Designing a minibinder against an RCK C-terminal domain-containing protein

Target sequence: MKLFQRKILVQAFQLPLWGQSADEIPPQWLVRRLQSGDLEVNRLGGLTMATPFGVQSCAAGDIVLLTDDDTIQFAKPEDLAKFEVVTGDQLLKAA

Starting binder sequence: SKEELEELFEEMVEEAREELREKLAERAGEMSEEEQERIMEEFEGQANLLMKVFKAVIETSTSEEEVRKTLIIFYRSLRKFLEI

All structures and binding effects described here were predicted by computation, and none was measured.

The first design combined E42L, L50W and I84R. Glu42 had rested on target Trp18 and Leu50 on target Val41, while Ile84 grazed target Arg43. Predicted binding was weaker, and the starting binder remained the running best. The variant could not be placed reliably on the target. Tryptophan may have been too bulky beside Val41, though any of the changes could have been responsible.

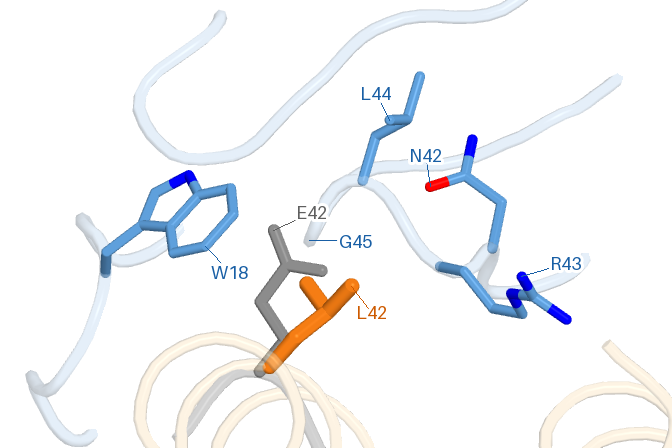
E42L overlaid on the earlier pose near target Trp18 and Arg43, with the old side chain gray, the new one orange and target residues blue. Only one of the repeated predictions is pictured each time, with dashes for its possible hydrogen bonds; the description keeps to bonds found in a majority of the models.

Design 2 made L8E, E44M and N48E. Of the old residues, only Asn48 had steady contacts, touching target Ser21 and hydrogen-bonding to the backbone of target Ala22. The combination was expected to help and became the running best. Glu48 kept the Ser21 contact without the hydrogen bond, and the other two stayed clear of the target, so the contacts did not explain the gain.

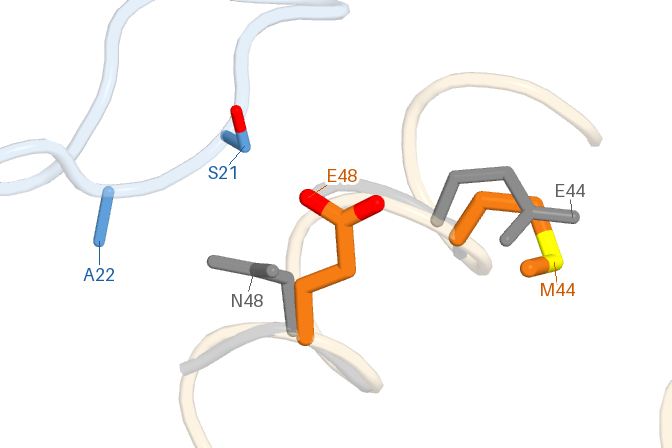
N48E and E44M with target Ser21 and Ala22.

Design 3 added E42N and A56V in the second helix, where Glu42 lay against target Trp18 and Ala56 only brushed target Gln28 and Val31. Predicted binding was stronger, and both were carried forward. Asn42 hydrogen-bonded to target Trp18 and the Arg43 backbone, while Val56 packed against target Val31. Either the new polar bonds or the fuller nonpolar contact could have accounted for this.

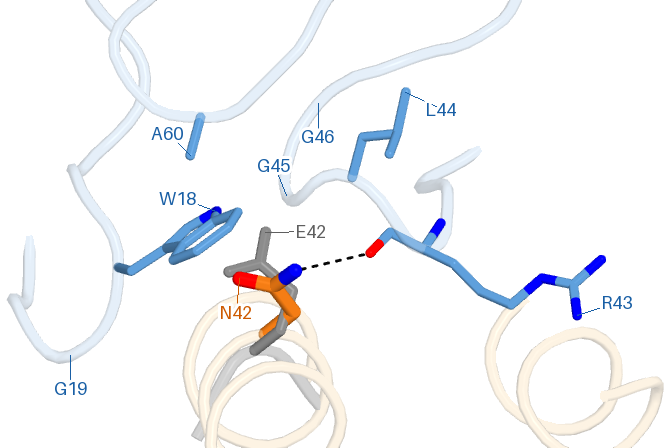
E42N with the target's Trp18, Arg43, Leu44 and Gly45.

Design 4 paired V53D with S77V. Val53 had sat against target Pro26, Val31 and Leu34, and Ser77 had just reached target Glu40 and Val41. The pair was computed to be highly unfavorable and was dropped. No dependable pose emerged. Burying a charge against three nonpolar residues was the likelier cause, although S77V was not tested alone.

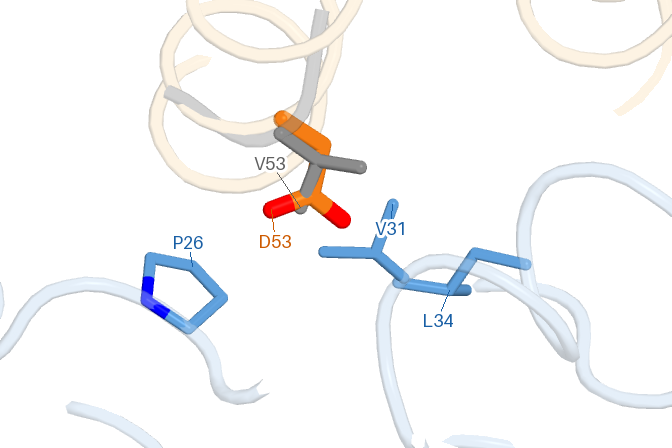
V53D overlaid on the earlier pose, with target Pro26, Val31 and Leu34.

Design 5 tried V56N, replacing the valine that touched target Val31. Predicted binding was about the same, and Val56 stayed. The asparagine hydrogen-bonded to target Gln28 instead, suggesting that this position could trade a nonpolar contact for a polar one.

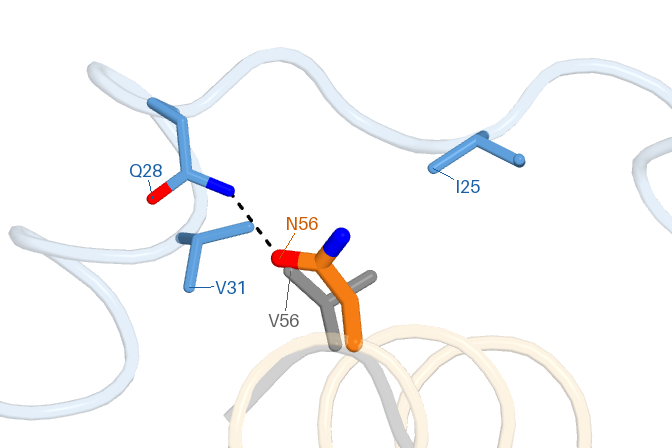
V56N with target Ile25, Gln28 and Val31.

In design 6, K69E, S77G and K80R altered the third helix. Lys69 had no steady partner, Ser77 skimmed target Glu40 and Val41, and Lys80 formed a salt bridge with that glutamate. The set was expected to leave affinity essentially unchanged and was not kept. Arg80 preserved the charge pair, and the other two positions still made little or no contact.

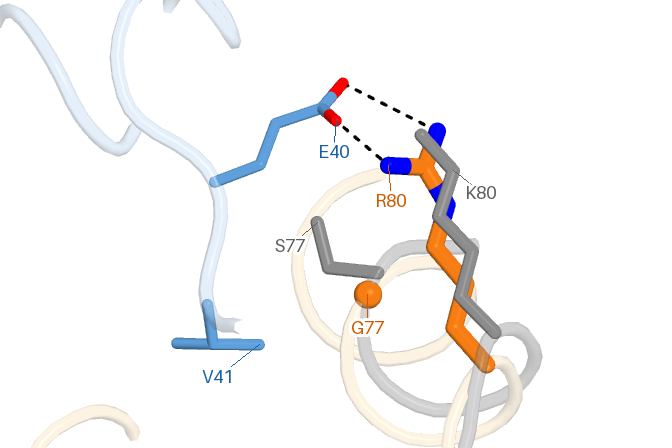
K80R and S77G with target Glu40 and Val41.

Design 7 made the single change V53S, at the valine facing target Pro26, Val31 and Leu34. It was expected to enhance affinity, giving a new running best. Ser53 touched only Val31, but binder Leu49 gained contact with target Pro26, and binder Phe74 with target Gln35. The smaller, uncharged side chain probably let its neighbors settle against the target.

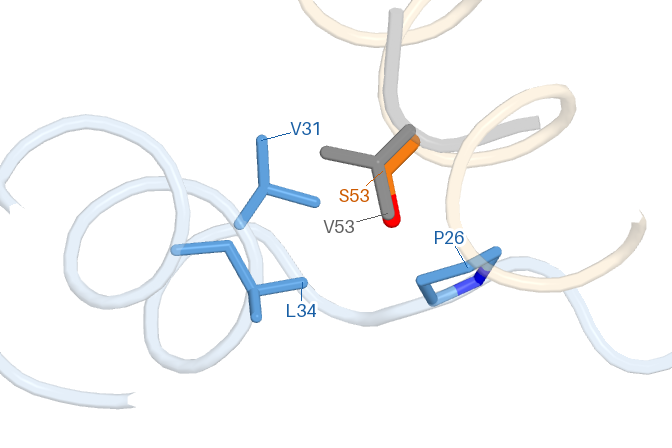
V53S with target Pro26, Val31 and Leu34.

Design 8 brought together Q46H, S53M and E83Y. Gln46 had lain on target Val41 and Gly45 and hydrogen-bonded to the Gly46 backbone. Ser53 had touched target Val31, and the backbone of Glu83 had bonded to target Arg43. Predicted binding was much weaker, so none was retained. His46 moved its hydrogen bond to the backbone of target Asn42, and Tyr83 kept the Arg43 bond. Met53 reached target Pro26, Leu30, Val31 and Leu34, yet binder Phe74 lost target Gln35. Methionine may have propped the surfaces apart, though its effect was not isolated.

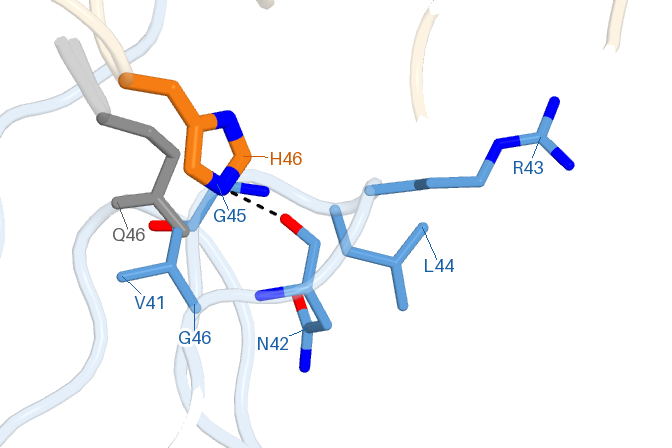
Q46H with the target's Val41, Asn42, Gly45 and Gly46.

Design 9 introduced E41F and F81G. Glu41 had touched and hydrogen-bonded to target Trp18, and Phe81 had covered target Asn42 and Arg43. The pair was computed to be roughly neutral, and the running best stood. Phe41 lay against target Leu17 and Trp18, while Gly81 made only faint contact. A gain at one site may have offset a loss at the other, or neither mattered much.

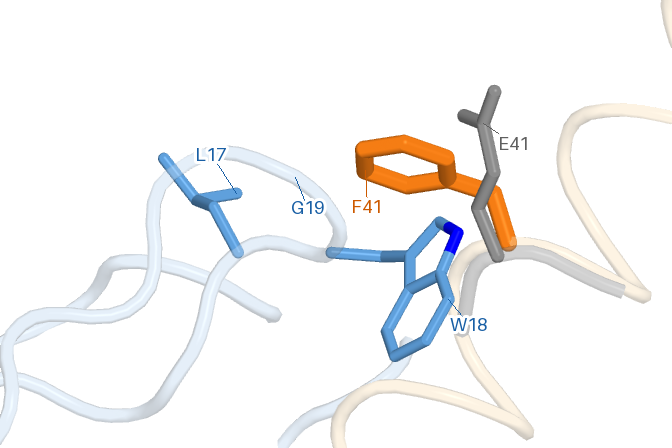
E41F with target Leu17, Trp18 and Gly19.

Design 10 carried S53L, T70Q and K80Q. Ser53 had met target Val31, Thr70 had hydrogen-bonded to target Gln35, and Lys80 had paired with target Glu40. These changes were expected to hurt badly and were discarded. The binder's placement became uncertain. Crowding at position 53 was plausible, but so were a disturbed Gln35 bond and the removal of the positive charge.

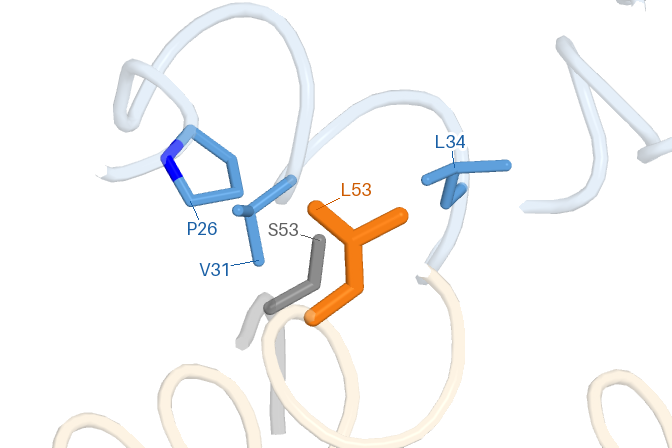
S53L with target Pro26, Val31 and Leu34.

Design 11 combined L49F, F74R and F81M. Leu49 had nestled among target Phe13, Pro26 and Leu34, Phe74 against target Leu34 and Gln35, and Phe81 against target Asn42 and Arg43. The trio was expected to reduce affinity sharply and was set aside. No reliable complex was obtained. Since position 81 had tolerated glycine in design 9, suspicion fell on the bulkier ring and the new charge around Leu34.

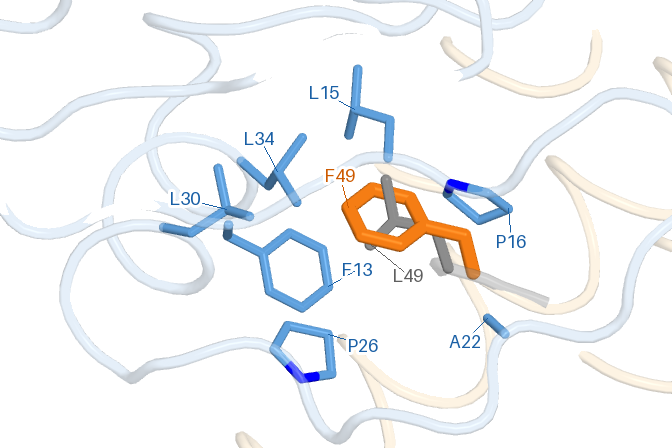
L49F with target Phe13, Leu15, Pro26 and Leu34.

Design 12 tested K80R alone, at the lysine paired with target Glu40. Predicted binding hardly moved, and lysine was retained. This time Arg80 formed no salt bridge and merely grazed target Arg43, which suggested that the bridge contributed little.

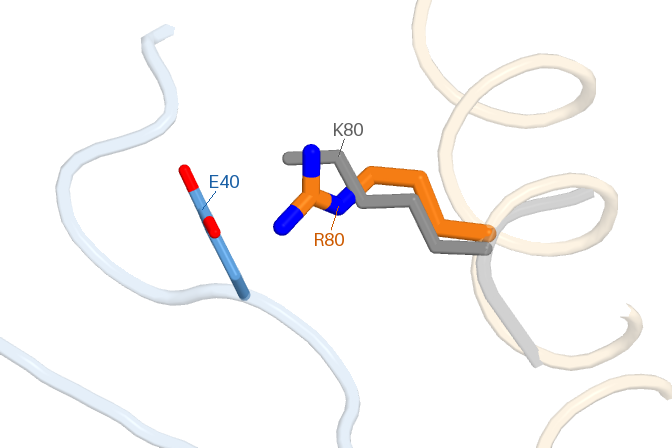
K80R with target Glu40.

Design 13 made R38Q in the second helix, where Arg38 had no lasting contact with the target. The change was expected neither to help nor to hurt and was not adopted. Gln38 also stayed out of reach, the likely reason it made no difference.

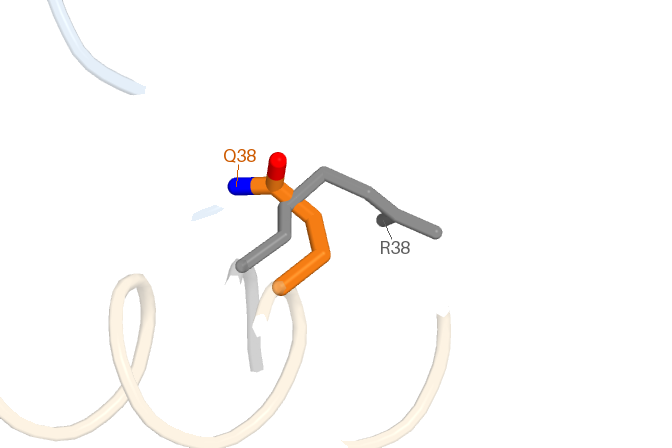
R38Q, with no target residue close enough to be drawn.

Design 14 grouped N42D, G45S and Q46A. Binder Asn42 had bonded to the backbone of target Arg43 and touched target Leu44 and Gly45. Binder Gly45 had brushed target Pro16, and Gln46 had lain on target Val41 and Gly45 while bonding to the Gly46 backbone. The group was computed to be favorable and became the running best. Asp42 kept only Leu44 and Ala46 made slight contact, but Ser45 hydrogen-bonded to the backbone of target Trp18. Binder Glu48 gained target Pro16, and Leu49 shifted from target Phe13 and Pro26 to Leu15. The new bond and the room freed at position 46 may together have seated the helix better.

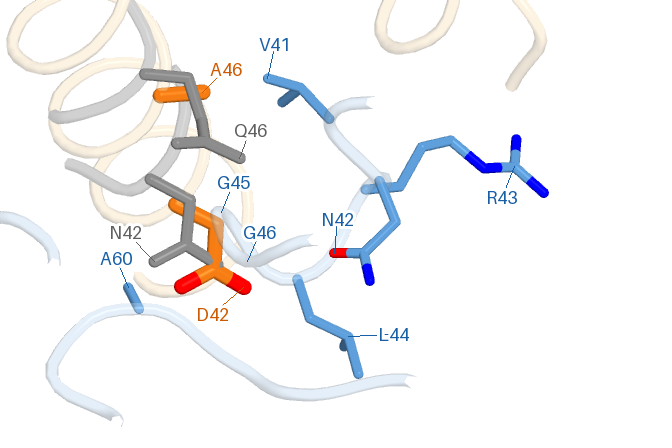
N42D and Q46A with the target's Val41, Arg43, Leu44, Gly45 and Gly46.

Design 15 made F74E, replacing the ring that lay on target Leu34 and Gln35. Predicted binding was weaker, so Phe74 stayed. Glu74 found no steady partner, and binder Ser53 lost target Val31. A charged side chain apparently could not replace the ring's nonpolar packing.

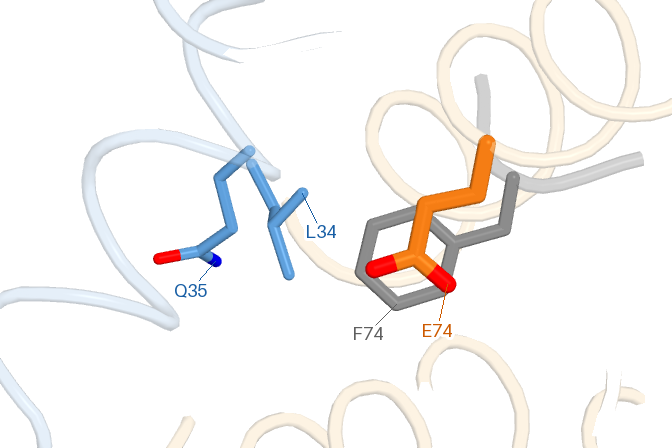
F74E with target Leu34 and Gln35.

Design 16 combined A16V, S45G and K52Q. Ala16 lay away from the interface, Ser45 had bonded to the backbone of target Trp18, and Lys52 had bonded to that of target Ala22 while touching target Pro26. The changes were expected to reduce affinity and were not kept. Val16 made no steady contact and Gln52 still touched Pro26, but both hydrogen bonds disappeared. Their loss was a likely cause, though the shares could not be separated.

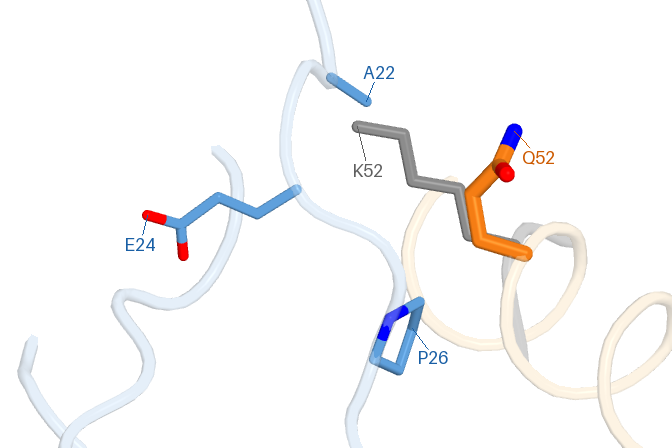
K52Q with target Ala22, Glu24 and Pro26.

The best overall was design 14, carrying L8E, E42D, E44M, G45S, Q46A, N48E, V53S and A56V. Its predicted binding was much stronger than the starting binder's, and its interface was modelled with confidence.

Final binder sequence: SKEELEEEFEEMVEEAREELREKLAERAGEMSEEEQERIMEDFMSAAELLMKSFKVVIETSTSEEEVRKTLIIFYRSLRKFLEI

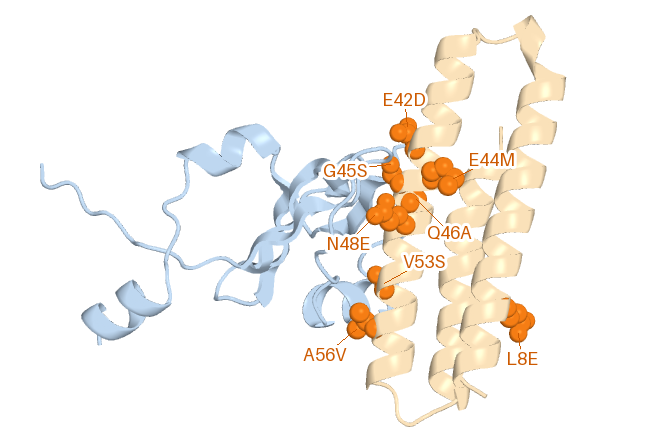
The final complex, with the target pale blue, the binder pale orange and side chains that differ from the start as orange spheres.

The predictions favored nonpolar cover for the target's hydrophobic surface: binder Leu49 on Leu15, Pro16 and Leu34, Leu50 on Val41, and Phe74 on Leu34 and Gln35. Position 53, facing target Val31, did best small and uncharged, with serine ahead of valine. Around this core, the favored design offered hydrogen bonds from Ser45 and Lys52 to the backbone of target Trp18 and Ala22, and from Glu66 and Thr70 to target Gln35. Positions 38, 56 and 80 tolerated the single substitutions tried. The clearest thing to avoid was glutamate in place of Phe74. Changes tested only in combination also argued against charge at 53 and larger side chains at 49, 50 or 53.